Designing a binder for interleukin-1 from Blattodea

Target sequence (possibly one domain of the protein): MFPSVKNPERITARLKNLEQQVYVCVTTDDVGKNKLGTKTRNLDLLSDPELEFTLYFFTSAEANNTKMVLPVHESTKCCLSMSPEKNLELTTLREGDSSSNEVDTLEDPNKITQADSRFFYVKSSGTNIALEAMNGTDANYYLAVSEKNQVVIEESTDSNYPENILFSLDTFQ

Starting binder sequence: MKLRLVRQEGNVVSYELNGRRFVQEYPDTERGREFAEAFARFLEELSLESDSLSDSEIPELIIDYLLEQARAAQ

Structure prediction before any mutation:
Amino acid sequence: MFPSVKNPERITARLKNLEQQVYVCVTTDDVGKNKLGTKTRNLDLLSDPELEFTLYFFTSAEANNTKMVLPVHESTKCCLSMSPEKNLELTTLREGDSSSNEVDTLEDPNKITQADSRFFYVKSSGTNIALEAMNGTDANYYLAVSEKNQVVIEESTDSNYPENILFSLDTFQ
Amino acid sequence: MKLRLVRQEGNVVSYELNGRRFVQEYPDTERGREFAEAFARFLEELSLESDSLSDSEIPELIIDYLLEQARAAQ
């Protein structure tokens, strides 16, 4: 039991893939369907809501300072989730049984389980991070960008994280 | 594990960790250059302590610093 967990720290960030140099984005089509993709950043724009995530970080001091993150696409409230088939899907940050309380329940570490596939372990590689999917039964599956610029799940056992599973957090401007 | 500041060029900081090169870039503004200077100082101080740290602690301290810097900027 880990009853002493702090409030999750939050930052707004854009997720830039190290190998492909593109950003993870979510777009919404004319009928309201959200779609995961990648695009380059237009620096002439003050902001691009398609690229903006709120990252909710959790650290358990009682579990050797294991760092976890819930990435939430801010404008659509979509989360990234790994399916049992190792496909990457978009899910919504559900309003649970009470409307705005989803964030409050994220502050309770007893609500974060290895089976909640929206969460990722944060693995550090210098200024970059790898995001290992938490699903309770599988290890070594990471958020990645493919050679075709698709956001995918990639298996890797390499302790020197390959660049296709590394992201820089673009947090300024 | 060896951490070394390679260079700060204005808003860009380059360093090496275990033979692998990393780059942190900030906005090309006065504020971004101040963040870069602060990060470079952090890396120099961390490098001095690196012999007493395990291989996994250095990358964690670096990302923790960067996350705090980002939070402070927002």

All structures and outcomes here are computed predictions that no experiment has verified.

The first candidate combines p.Phe39Leu, p.Glu60Gln and p.Arg71Tyr. Helical Phe39 rests against target Thr127, while Glu60 and Arg71 only graze the target. Is affinity predicted to rise or fall?

Result: It falls, and the starting design remains the baseline. Leu39 makes no lasting contact, and the other new residues stay peripheral. Lost packing may contribute, but no mutation is tested alone.

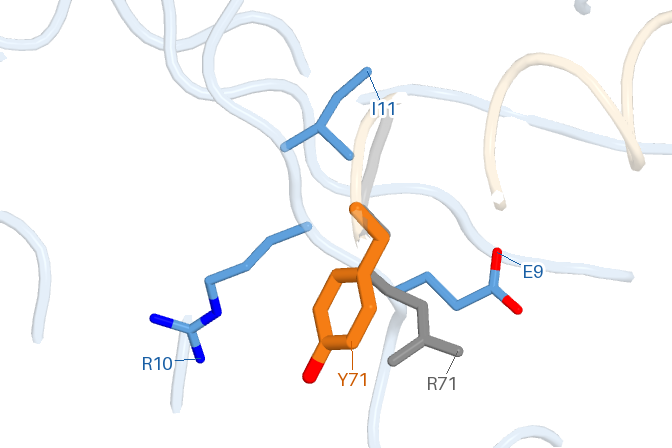
The p.Arg71Tyr site near target Glu9, Arg10 and Ile11, with the old side chain gray, the new one orange and target residues blue. The close-ups each come from a single predicted structure, whose polar contacts are dashed; some don't hold up in repeat predictions, and the text doesn't count them.

Ala70, in the binder's second helix, sits against target Thr171. Would I regret ordering p.Ala70Lys, going by predicted binding?

Result: Probably; it is much worse. No reliable bound arrangement emerges, suggesting too little room for a long, charged side chain.

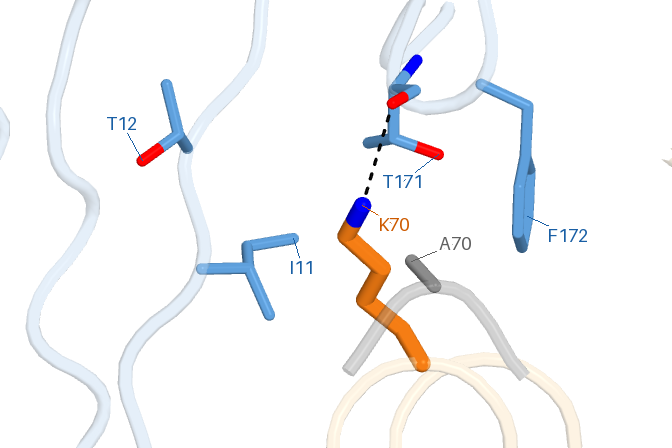
The p.Ala70Lys site with target Ile11, Thr12, Thr171 and Phe172.

Phe35, in the first helix, leans on target Phe172. Does p.Phe35Tyr diminish predicted binding?

Result: No, it enhances it, and Tyr35 joins the baseline. The ring still meets Phe172, and binder Arg71 gains a salt bridge to target Glu9. The added hydroxyl has no evident target partner, so the benefit may be indirect.

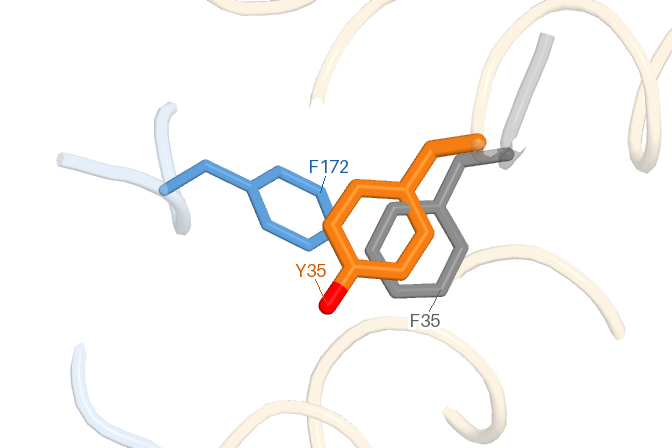
The p.Phe35Tyr site beside target Phe172.

The mutation p.Ala70Gln replaces the methyl group touching target Thr171 with a longer, neutral side chain. Is predicted binding better, worse or the same?

Result: Far worse, with no dependable docking. Since glutamine and lysine both fare badly, size is a likelier obstacle than charge.

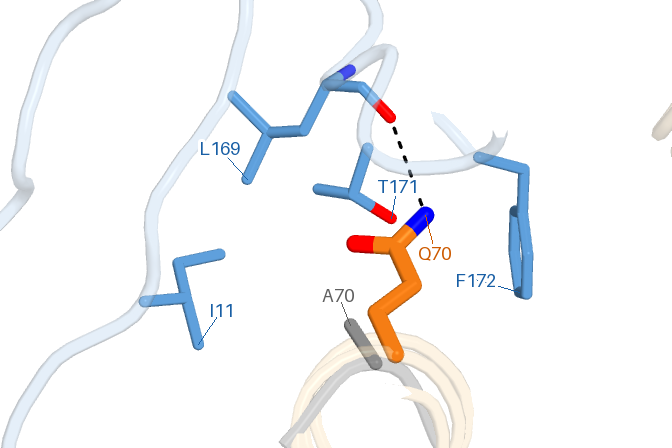
The p.Ala70Gln site with target Ile11, Leu169, Thr171 and Phe172.

Leu67, in the second helix, lies against target Phe57. What is the predicted binding consequence of p.Leu67Lys?

Result: Decline, and a steep one. The binder finds no convincing placement. A charged group probably suits this aromatic surface poorly, and the target's own Lys67 may repel it.

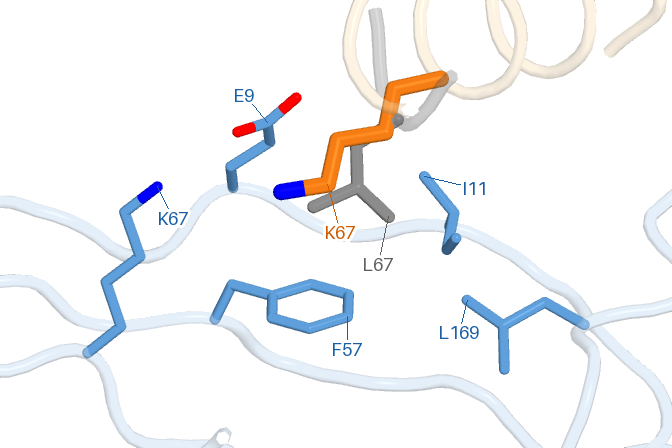
The p.Leu67Lys site with target Glu9, Ile11, Phe57, Lys67 and Leu169.

Glu60, in the same helix, only brushes target Ser124. Does p.Glu60Asp make the binder less effective in the model?

Result: No, more effective, and Asp60 is kept. It hydrogen-bonds to Ser124, while binder Tyr15 gains contact with target Gly126, and Ile63 with Thr127 and Asn128. The shorter side chain seems to position its carboxylate better.

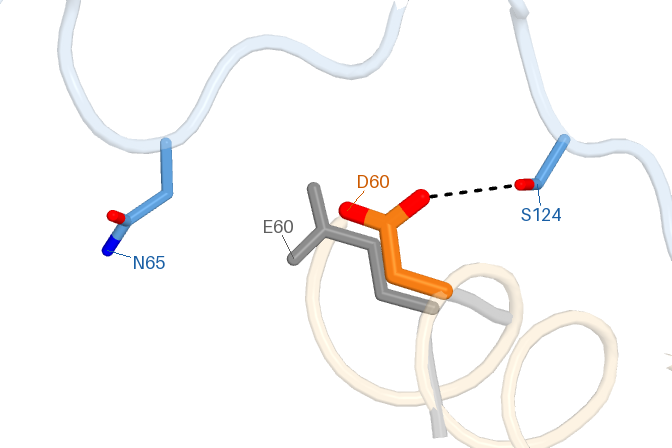
The p.Glu60Asp site with target Asn65 and Ser124.

Helical Ile62 lightly touches the target loop at Gly126 and Thr127. Is p.Ile62Gln expected to gain or lose affinity?

Result: It loses a great deal. Gln62 contacts Thr127 and hydrogen-bonds to its backbone, but the binder shifts. Despite new contacts with target Phe57, Phe172 and Gln173, binder Tyr15, Phe22 and Val23 lose interactions along Ser125 to Thr127. A new hydrogen bond apparently cannot repay dislodging these strands.

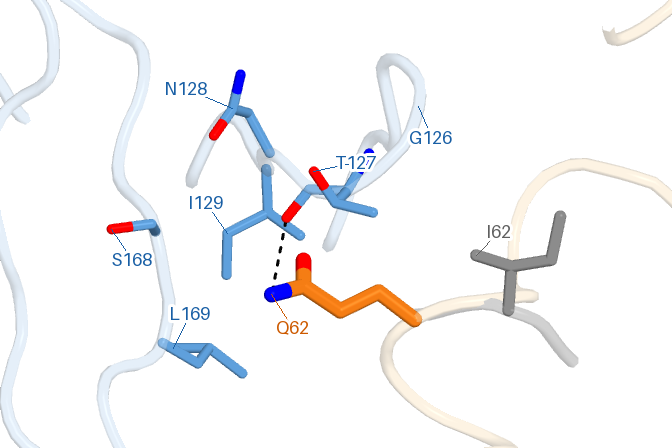
The p.Ile62Gln site near target Gly126 to Ile129, with the old binder superimposed on the new pose.

Another candidate combines p.Phe22Ser, p.Arg71Val and p.Ala73Val. Strand residue Phe22 covers target Ser125 and Gly126. In the second helix, Arg71 touches Ile11 and pairs with Glu9, and Ala73 meets Phe172. Would the predictions make me regret this order?

Result: Probably; binding worsens. Ser22 only skims Thr127, Val71 touches Glu9 without a salt bridge, and Val73 still meets Phe172. Binder Val23 also loses its backbone hydrogen bond to Thr127. These losses plausibly matter, though their shares are unknown.

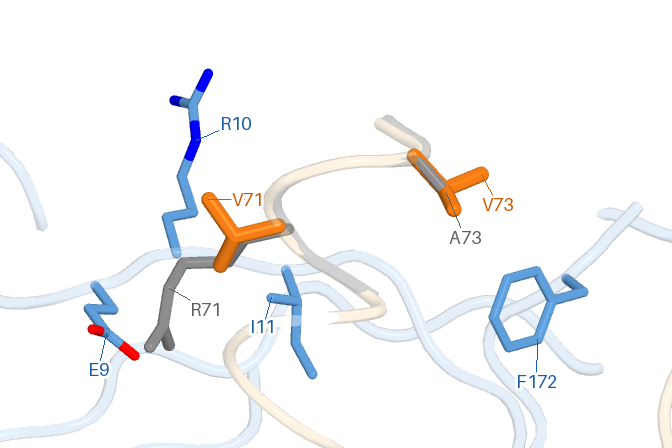
The p.Arg71Val and p.Ala73Val sites with target Glu9, Arg10, Ile11 and Phe172.

Consider p.Tyr35Met, p.Asp64Tyr and p.Leu66Lys together. Tyr35 contacts target Phe172, while in the second helix Asp64 forms a salt bridge with target Lys67 and Leu66 rests on Thr127. Is modelled binding diminished?

Result: Yes, greatly, with no trustworthy complex. An aromatic ring, a charge pair and a nonpolar contact are replaced at once, and any could be responsible.

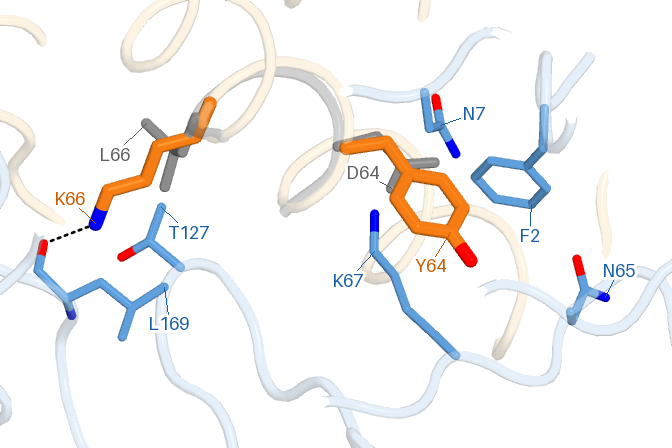
The p.Leu66Lys and p.Asp64Tyr sites with target residues including Asn65, Lys67, Thr127 and Leu169.

Pro59, early in the second helix, touches target Ser124. How does p.Pro59Ser compare with the baseline in predicted binding?

Result: Far better, and Ser59 is adopted. It contacts Ser124 and Ser125 and hydrogen-bonds to the backbone of Gly126, while binder Ile62 settles against Thr127. Unlike proline, serine can donate hydrogen bonds, which probably suits this exposed backbone.

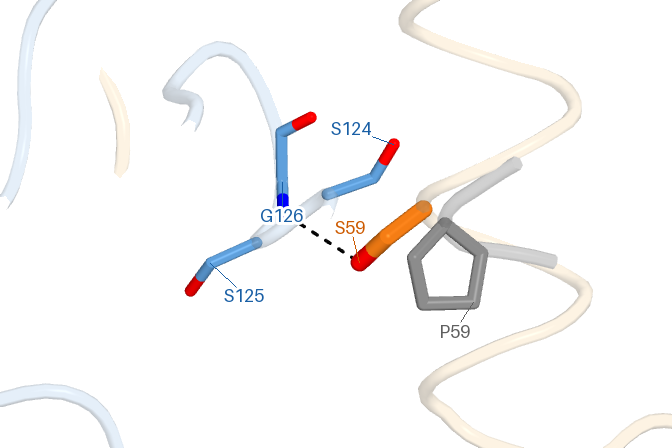
The p.Pro59Ser site with target Ser124, Ser125 and Gly126.

Now take p.Met1Glu, p.Phe22Gln and p.Gln24Lys. Met1 has no persistent target contact; on the third strand, Phe22 covers target Ser125 and Gly126, and Gln24 grazes Thr127. What verdict describes the predicted effect on binding?

Result: Improvement, and all three enter the baseline. Gln22 hydrogen-bonds to the Thr127 backbone, and Lys24 lies against Thr127 and bonds to the Leu169 backbone. Glu1 stays uninvolved. Binder Tyr15 gains a hydrogen bond to Thr127 but, like Phe39 and Ile62, stops packing against it. Polar contacts may suit this loop, though no single mutation can be credited.

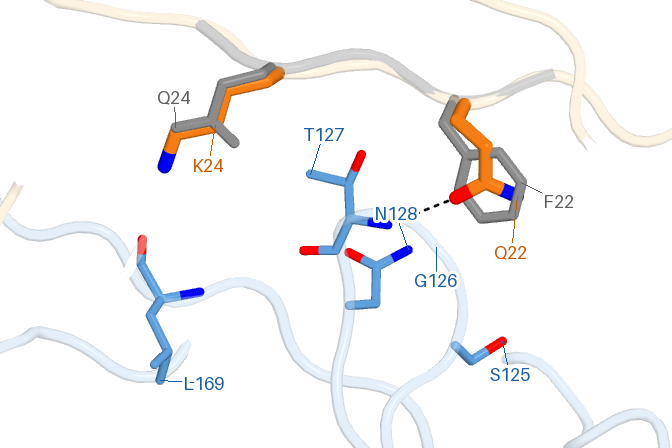
The p.Phe22Gln and p.Gln24Lys sites with target Ser125 to Asn128 and Leu169.

A further candidate carries p.Tyr26Glu, p.Leu66Met and p.Ala70Pro. Loop residue Tyr26 contacts target Phe172, Leu66 meets Thr127, and Ala70 touches Ile11 and Thr171. Is the binder predicted to become less effective?

Result: Yes, much less, and its placement becomes uncertain. Proline may distort the helix, and glutamate is a poor partner for Phe172, but the causes cannot be separated.

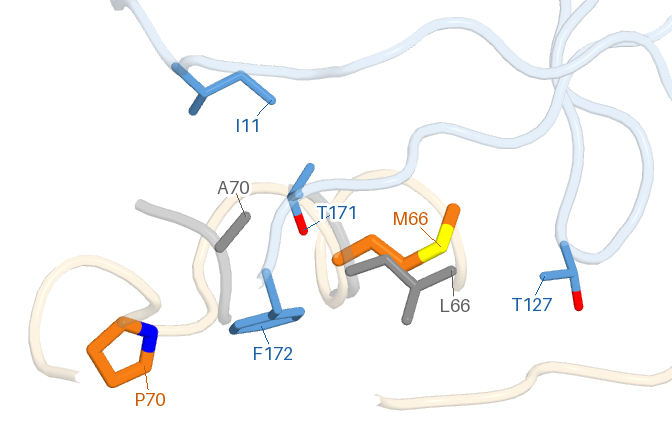
The p.Ala70Pro and p.Leu66Met sites near target Ile11, Thr127, Thr171 and Phe172, with the variant superimposed on the earlier pose.

The mutation p.Leu67Gln puts a neutral amide where leucine meets target Phe57. Does computed affinity rise or fall?

Result: It falls. Gln67 still touches Phe57 and hydrogen-bonds to target Lys67, but binder Arg71 loses its contact and salt bridge with Glu9. Together with the lysine result, this suggests a preference for a nonpolar side chain.

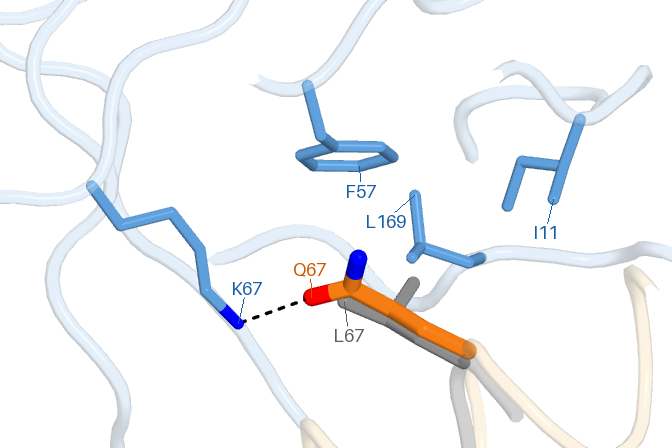
The p.Leu67Gln site with target Ile11, Phe57, Lys67 and Leu169.

Asp60 hydrogen-bonds to target Ser124. On predicted binding, is p.Asp60Met an order I would regret?

Result: Probably; it is much worse. Met60 lies against target Lys67 instead, and binder Ser59 loses its Ser125 contact and Gly126 hydrogen bond. The short, polar aspartate likely helps seat this end of the helix.

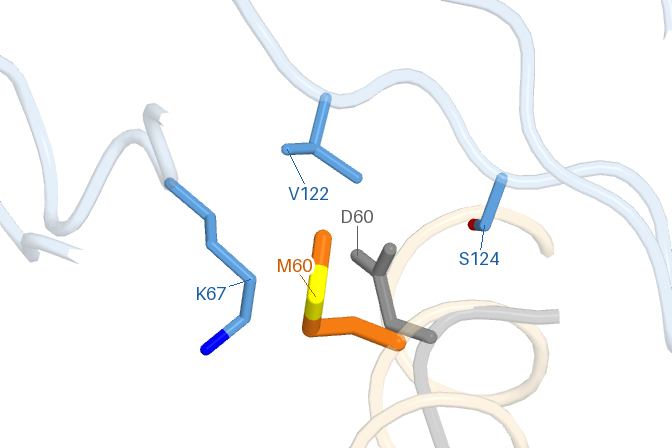
The p.Asp60Met site with target Lys67, Val122 and Ser124.

Consider p.Leu17Asp, p.Pro27Ile and p.Ala70Lys. Strand residue Leu17 grazes target Gly126, loop residue Pro27 meets Phe172 and Gln173, and Ala70 touches Ile11 and Thr171. Is predicted binding diminished?

Result: Yes, severely, with no credible docking. Lys70 was already damaging alone and may suffice to explain this, so little is learned about the other mutations.

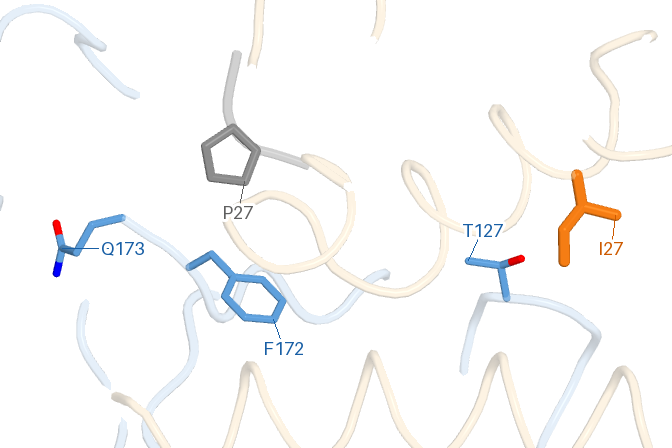
The p.Pro27Ile site near target Thr127, Phe172 and Gln173, with the variant superimposed on the earlier pose.

The best design carries p.Met1Glu, p.Phe22Gln, p.Gln24Lys, p.Phe35Tyr, p.Pro59Ser and p.Glu60Asp. It is predicted to bind far better than the start, with a confidently modelled interface.

Its sequence is: EKLRLVRQEGNVVSYELNGRRQVKEYPDTERGREYAEAFARFLEELSLESDSLSDSEISDLIIDYLLEQARAAQ

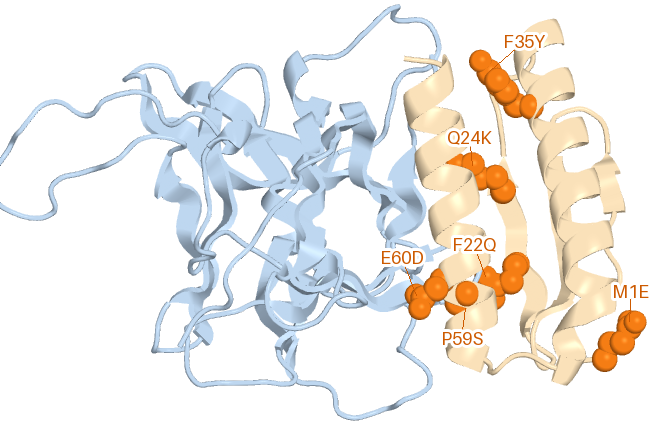
The whole final complex, with the target pale blue, the binder pale orange and side chains that differ from the start as orange spheres.

Along target Ser124 to Thr127, the predictions favor short hydrogen-bonding residues at binder positions 59 and 60. They also favor Gln22 and Lys24, tested only within a group, which reach the target backbone alongside Tyr15. Binder Ile63 and Leu66 supply nonpolar packing nearby.

Elsewhere, the predictions favor leucine at 67 against target Phe57, a small alanine at 70 against Ile11 and Thr171, and tyrosine at 35, joining Tyr26 and Pro27 around Phe172. The best design also pairs binder Asp64 with target Lys67 and Arg71 with Glu9, though neither position was changed alone. The changes to avoid are long side chains at 70, polar or charged ones at 67, methionine at 60, and glutamine at 62, where a new hydrogen bond comes with a shifted binder.